A nanobody against a MaoC-like domain-containing protein

An arginine on a strand near the C-terminus is the landmark of this site on the target, a MaoC-like domain-containing protein from Alcaligenaceae. The surface around it is mostly β-strand, with acidic and basic side chains intermingled.

Target sequence: MSEIYIYERFTPDTLLGEWQETLDSKLHAQWNEMFGDHPSDGAARAAGLAVACMMRAYLGVVSPRPPGNIHARQEMTLHNLPELGEVIRSRVWCRDKEMRRERRHLTIEVIGSGHENRPLYTGRMALIWAR

Starting nanobody: QVQLVESGGALVQPGGSLRLSCAASGFTISSAKMRWYRQAPGKEREWVAGISARGGDISYEDSVKGRFTISRDDARNTVYLQMNSLKPEDTAVYYCAAATDPWSSTGPYIVYWGQGTQVTVSS

Here is the predicted structure of the unmutated complex.
Amino acid sequence: MSEIYIYERFTPDTLLGEWQETLDSKLHAQWNEMFGDHPSDGAARAAGLAVACMMRAYLGVVSPRPPGNIHARQEMTLHNLPELGEVIRSRVWCRDKEMRRERRHLTIEVIGSGHENRPLYTGRMALIWAR
Amino acid sequence: QVQLVESGGALVQPGGSLRLSCAASGFTISSAKMRWYRQAPGKEREWVAGISARGGDISYEDSVKGRFTISRDDARNTVYLQMNSLKPEDTAVYYCAAATDPWSSTGPYIVYWGQGTQVTVSS
């Protein structure tokens, strides 16, 4: 049984874990289903895939979580487009930990890379941690 | 050019006290999150204490709570770590770090590091 990620377990500037997935035809089709009326814009498609990859990596690595966490904001930077069949390695970092007005603020950063550490995306999430 | 310089590390007996200083240049610490880390031989670097840029929010690693105090003097551009009731397990190189606020700009998250000061707690 994995221990719950309570706030005290986080340390700033610590790698929490890694998540891997392949951009396969199923993932690509799921993305297209969500954006079915969207023009075939490679940048827009890549942005949607990158956000999905970031979220799956965060949810997979930081598990289990206490109920009641708040996802307050996020930012995404795209470096390169992933290629069909590319293995996407997403490294999940705790970057910051701060009590503000008695709320538990965390900053999680997810850095996605492809083959030979080709940079793909960097995402940041501001979270308010329940316990 | 950002620079952090730690000082105050020494050899001290168990139960003793030390005050570490971290003098910053090339930026104003009032806008930065300031942190202390330590690294014991053969171990990974671990966070010890942090003080926010805003409102003076302070946090400590559990094993140092009640014994260590982080503080800042923005007029002197310096952050401190007062270490009391020192134990042999506190032996490490202590590093000061300054972290950019990832939410106040669109730039990358950056942590600037000092070169460290050695603290040794031994009989």

Both chains are numbered sequentially, without an antibody scheme, which makes that arginine Arg124. Structures and outcomes alike came from computer prediction, with nothing measured at the bench. Each step was compared with the parent sequence, meaning the best design up to that point. The first parent, the starting nanobody, could not be placed reliably on the target.

Step 1. Changing binder Val111 to His, in CDR3, was predicted to be damaging. Neither version had a dependable pose, so there were no contacts to explain why a polar ring did worse than a small aliphatic side chain. Valine stayed.

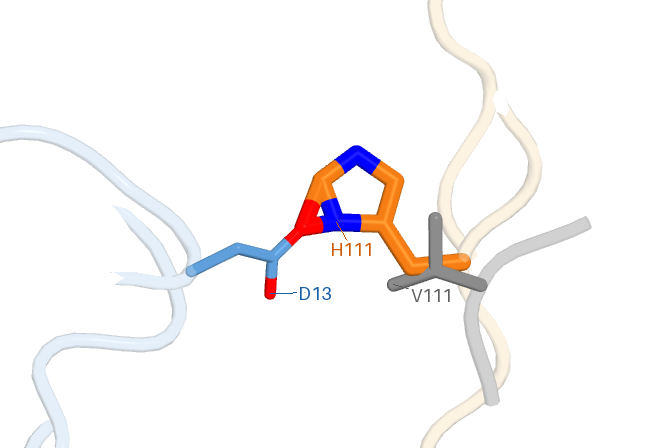
Val111 to His near target Asp13, with the old side chain in gray, the new one in orange and the target in blue. Each close-up shows one of several predicted models, with close polar atoms joined by dashes; the text counts only contacts that most of the models share.

Step 2. At the same position, Val111 to Tyr lowered computed binding. The larger aromatic side chain left the placement unresolved, again with no structural explanation, and the parent sequence was unchanged.

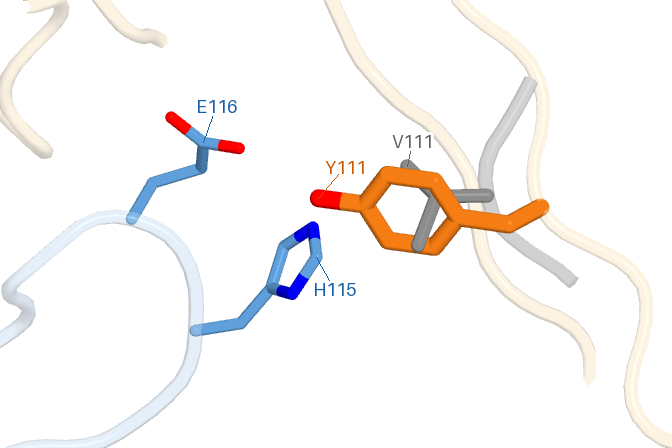
Val111 to Tyr with target His115 and Glu116, the old binder superimposed on the new pose.

Step 3. Asp57 to Thr and Ile58 to Pro in the binder's CDR2, with Ser105 to Arg in CDR3, were predicted to be tolerated, leaving things about level. The pose remained uncertain, and any individual effects could have offset one another. None of the three was carried forward.

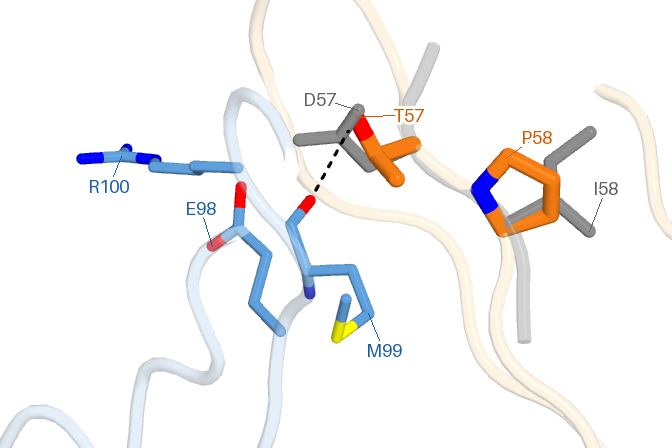
Asp57 to Thr and Ile58 to Pro with target Glu98, Met99 and Arg100.

Step 4. Tyr109 to Ile, in CDR3, was predicted to strengthen binding. The nanobody now took up a well-defined position, with Ile109 lying against target Arg95 and Arg124. Arginine has a hydrocarbon stem beneath its charged tip, and a compact hydrophobic side chain may fit against two such stems better than a long phenol does. This variant became the parent sequence.

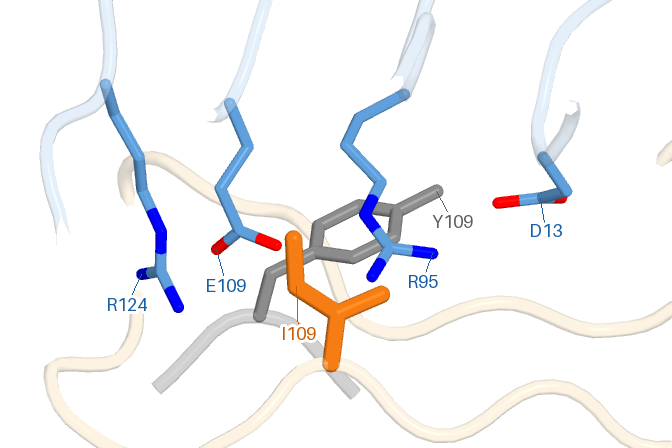
Tyr109 to Ile with target Asp13, Arg95, Glu109 and Arg124.

Step 5. With Pro102 to Thr, also in CDR3, computed binding went down sharply. The proline had rested on target Thr107 while its backbone hydrogen-bonded to Arg124, whereas the variant could not be placed with confidence. Threonine offers the same backbone carbonyl, so the loss probably lay in the ring's packing or its restraint of the loop. Proline was retained.

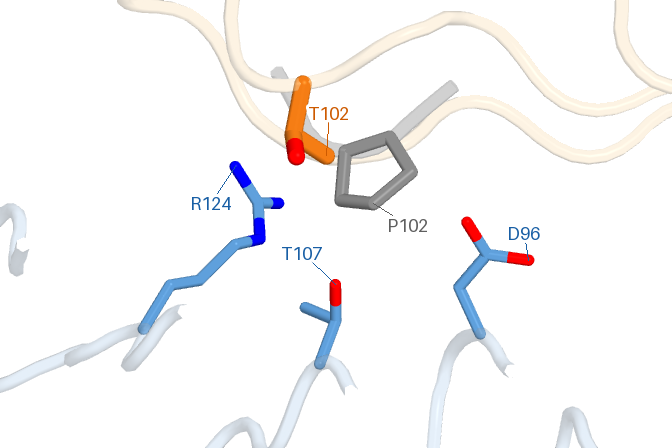
Pro102 to Thr with target Asp96, Thr107 and Arg124.

Step 6. Lys33 to Asp, in CDR1, was predicted to be severely damaging. The lysine had packed against target Asp96 and formed salt bridges with both Asp96 and Glu98. With the charge reversed, no reliable pose remained, plausibly because a carboxylate would face two others. The substitution was dropped.

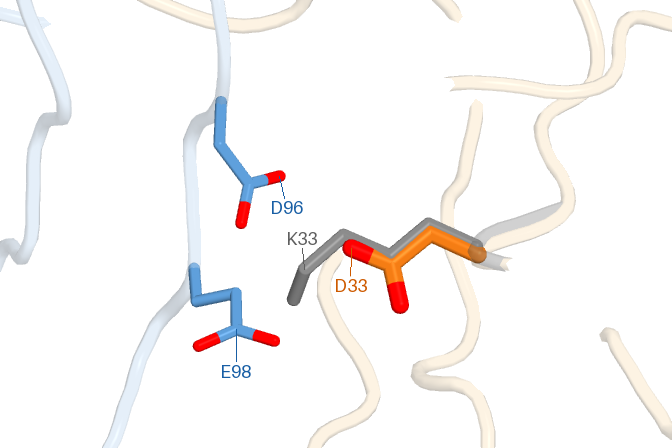
Lys33 to Asp with target Asp96 and Glu98, the variant superimposed on the earlier pose.

Step 7. Arg35 to Lys, in CDR1, was predicted to weaken binding. The arginine had touched target Pro12, paired with Asp13 and Asp96, and hydrogen-bonded to the Arg95 backbone. Lysine preserved the charge, yet the pose became uncertain, suggesting that charge alone could not stand in for the guanidinium group in this parent. Arginine stayed.

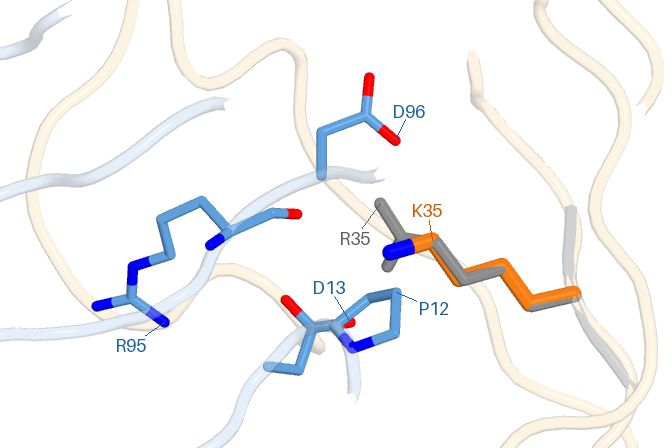
Arg35 to Lys with target Pro12, Asp13, Arg95 and Asp96, the variant overlaid on the earlier pose.

Step 8. Ile58 to Lys in CDR2, with Thr106 to Pro and Ile109 to Tyr in CDR3, brought computed binding down. Binder position 58 lost its glancing contact with target Met99, as did position 106 with Glu75 and Arg124. Tyr109 packed against target Asp13 and Arg95 and hydrogen-bonded to both, but gave up Arg124. Binder Pro102 and Trp103 gained packing, while Tyr37, Trp47 and Asp57 lost contacts. The decline could not be assigned to one substitution, and none was kept.

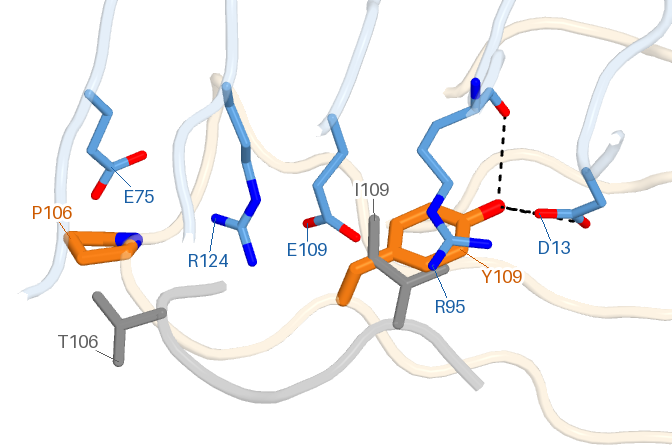
Ile109 to Tyr and Thr106 to Pro with target Asp13, Glu75, Arg95, Glu109 and Arg124.

Step 9. Asp57 to Asn and Ile58 to Pro in CDR2, with Thr106 to Ser in CDR3, were predicted to be highly advantageous. Binder Asp57 had sat close to target Glu98, acid against acid. The neutral amide instead hydrogen-bonded to Glu98 and the Met99 backbone, while Pro58 and Ser106 merely grazed the target. Relief of repulsion seemed the likeliest explanation, though this step did not isolate it. All three entered the parent sequence.

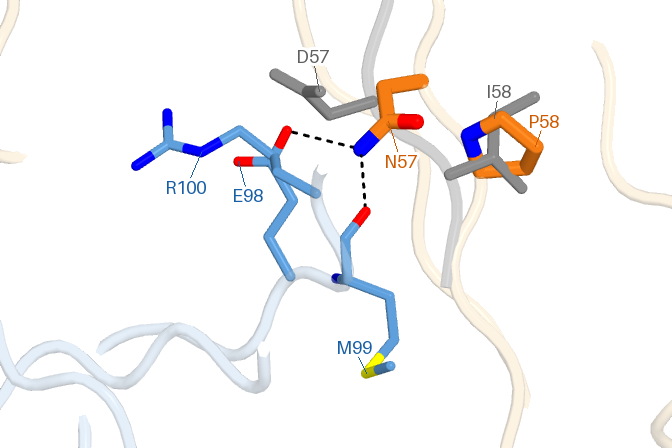
Asp57 to Asn and Ile58 to Pro with target Glu98, Met99 and Arg100.

Step 10. Lys33 to His, in CDR1, was predicted to weaken binding greatly. Histidine still packed against target Asp96 and made a hydrogen bond to it, but the salt bridges to Asp96 and Glu98 disappeared. Together with the aspartate result, this suggested that the acidic pair called for a long, positively charged partner. Lysine was retained.

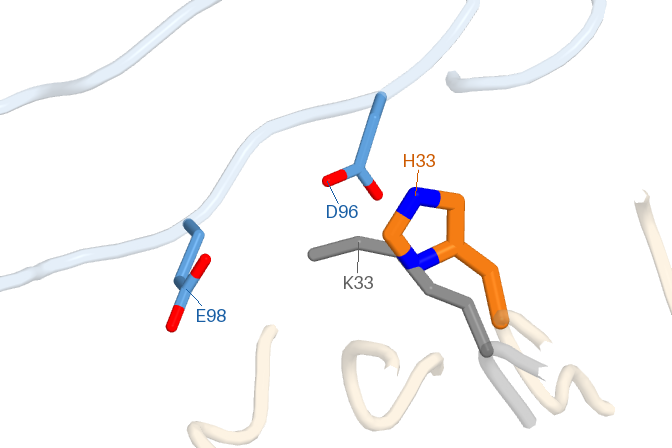
Lys33 to His with target Asp96 and Glu98.

Step 11. On changing Trp103 to Phe, in CDR3, computed binding went down. Both rings packed against target Arg73, Glu75, Thr107, Arg124, Met125 and Ala126, but only tryptophan hydrogen-bonded to Thr107. The missing indole NH probably accounted for the difference, perhaps along with the smaller ring surface. Tryptophan stayed.

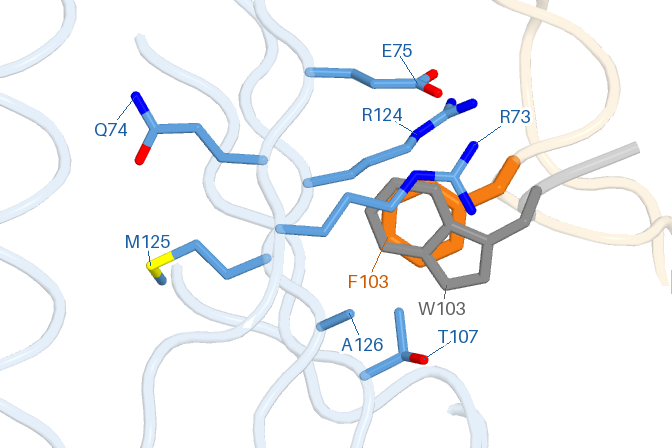
Trp103 to Phe with target Arg73, Gln74, Glu75, Thr107, Arg124, Met125 and Ala126.

Step 12. Gly55 to Asp, in CDR2, raised computed binding. Glycine had made no consistent contact, whereas the aspartate formed a salt bridge with target Arg100. Binder Ser52 also gained a hydrogen bond to that arginine and Asn57 packed against it, as though the new charge held its flexible side chain against the loop. Asp55 joined the parent sequence.

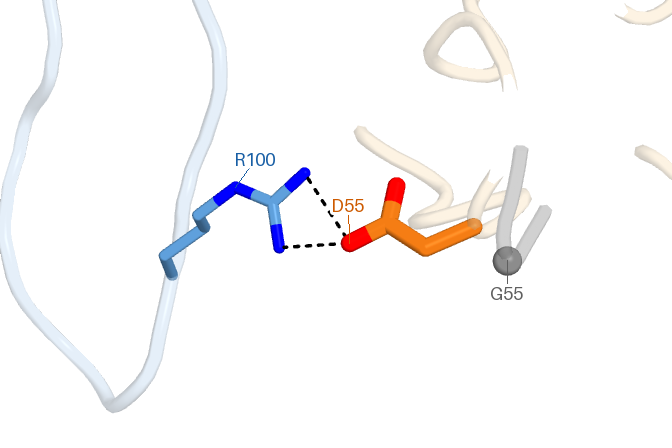
Gly55 to Asp with target Arg100.

Step 13. Reverting Asn57 to Asp was predicted to be very damaging. The hydrogen bonds to target Glu98 and the Met99 backbone vanished, leaving the aspartate only brushing Met99 and Arg100. Binder Ser52 and Asp55 both let go of Arg100, and a new hydrogen bond from Tyr37 to target Asp13 did not compensate. Since the two side chains are nearly identical in shape, this single substitution pointed to charge and hydrogen-bond donation, supporting the reading of step 9. Asparagine was kept.

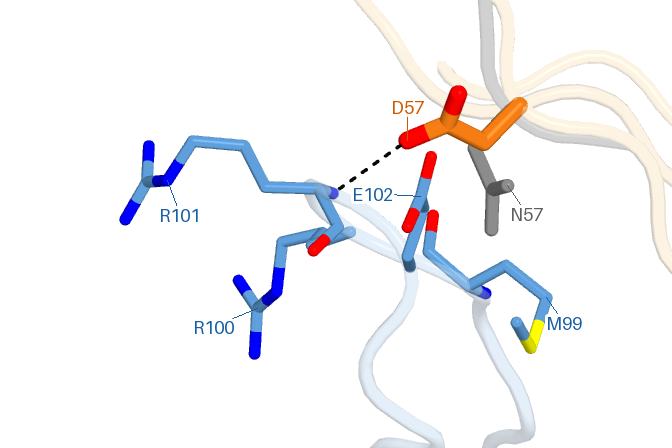
Asn57 to Asp with target Met99, Arg100, Arg101 and Glu102, the old binder superimposed on the new pose.

Step 14. Arg35 to Asn, in CDR1, was predicted to be tolerated, with little change either way. Asparagine made none of the arginine's contacts with target Pro12, Arg95 and Asp96, and binder Lys33 exchanged its Glu98 salt bridge for a hydrogen bond to the target's Lys97 backbone. Arg35 thus looked dispensable here, despite step 7. The revised parent may have depended on it less, but the contacts did not settle that. The parent sequence kept arginine.

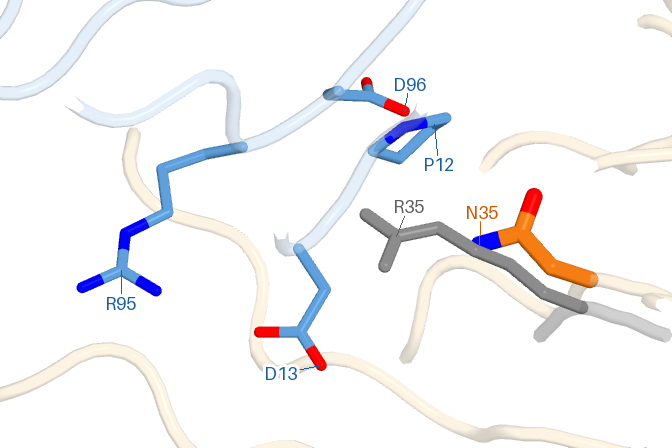
Arg35 to Asn with target Pro12, Asp13, Arg95 and Asp96.

Step 15. Ala32 to Phe, Asp55 to Gly and Ile109 to Tyr, one in each CDR, sent computed binding steeply down. Position 32 had no lasting contact either way. Removing Asp55 undid the interactions with target Arg100 gained in step 12. Tyr109 engaged target Arg95 but not Arg124, which also lost its hydrogen bond to the backbone of binder Ser105. Both reversions plausibly contributed, and the set was discarded.

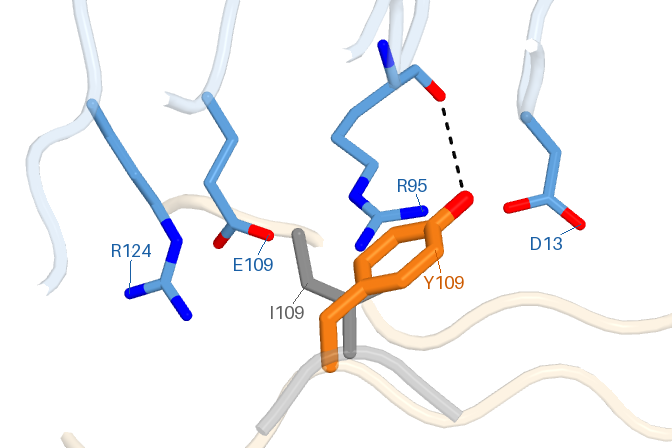
Ile109 to Tyr with target Asp13, Arg95, Glu109 and Arg124.

Step 16. Ile109 to Asp, in CDR3, was predicted to weaken binding drastically. Isoleucine had packed against target Arg95 and Arg124, and although an acid might seem a natural partner for them, the variant had no trustworthy pose. The position apparently needed nonpolar packing, and the target's own Asp13 and Glu109 may have disfavored another carboxylate. Isoleucine stayed.

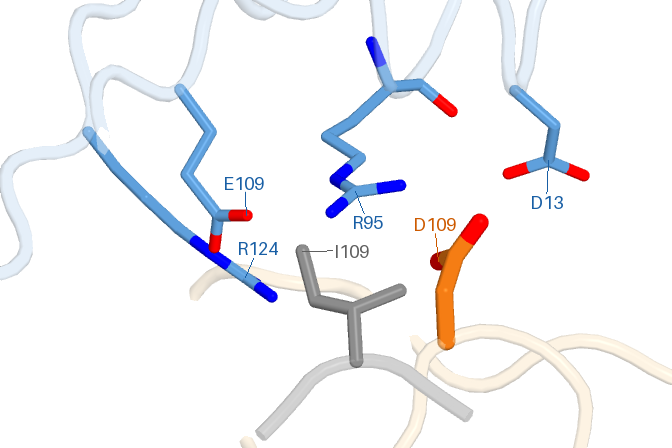
Ile109 to Asp with target Asp13, Arg95, Glu109 and Arg124.

Step 17. Arg35 to Tyr in CDR1, with Ser106 to Tyr and Ile109 to Trp in CDR3, was predicted to be a strongly damaging combination. Tyr35 offered target Asp96 a hydrogen bond in place of a salt bridge, and Tyr106 leaned on target Glu75 where serine had only skimmed the surface. Trp109 kept Arg95 but lost Arg124, as tyrosine had, and binder Val111 came away from target Asp13. Excess bulk was a possible cause, though no single ring could be blamed. None was adopted.

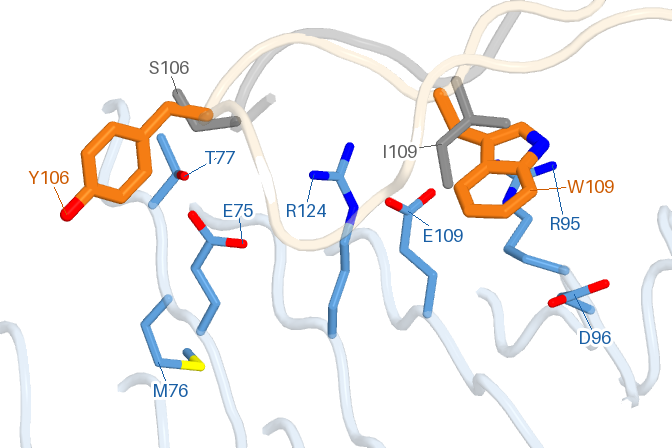
Ile109 to Trp and Ser106 to Tyr with target residues including Glu75, Thr77, Arg95 and Arg124.

The best design overall came from step 12 and carried Gly55 to Asp, Asp57 to Asn, Ile58 to Pro, Thr106 to Ser and Tyr109 to Ile. It had a confidently modelled interface and was predicted to bind far better than the starting nanobody.

Final sequence: QVQLVESGGALVQPGGSLRLSCAASGFTISSAKMRWYRQAPGKEREWVAGISARDGNPSYEDSVKGRFTISRDDARNTVYLQMNSLKPEDTAVYYCAAATDPWSSSGPIIVYWGQGTQVTVSS

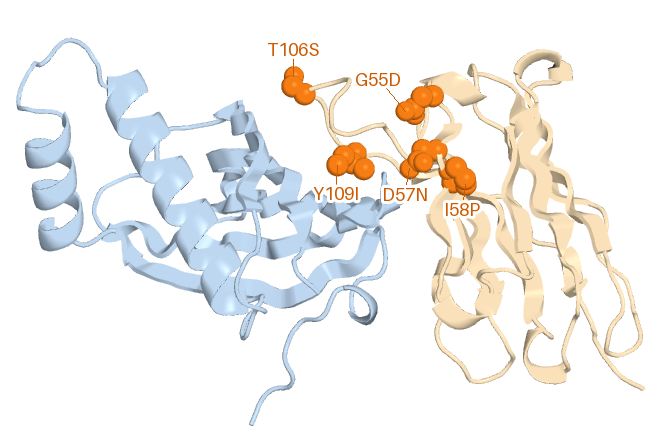
The whole final complex, with the target in pale blue, the binder in pale orange and side chains that differ from the start as orange spheres.

Around target Arg124, the predictions favored a CDR3 that combined close packing with backbone hydrogen bonds, made by binder residues 102, 105 and 107. The preferred side chains were proline at 102, tryptophan at 103 for its broad ring and hydrogen bond to target Thr107, and a compact hydrophobic isoleucine at 109. Binder framework residues Tyr37 and Trp47 added contacts at target Pro12, although neither was varied.

Along target Asp96 to Arg100, the predictions favored matching the chemistry residue by residue: lysine at binder position 33 for Asp96 and Glu98, a neutral amide at 57 for Glu98 and the Met99 backbone, and an acid at 55 for Arg100. They argued against acids at binder positions 33, 57 and 109, against histidine at 33, and against aromatic rings at 109 and, on weaker evidence, 111. Binder Arg35, for all its contacts, appeared replaceable by asparagine once the rest of this interface was in place.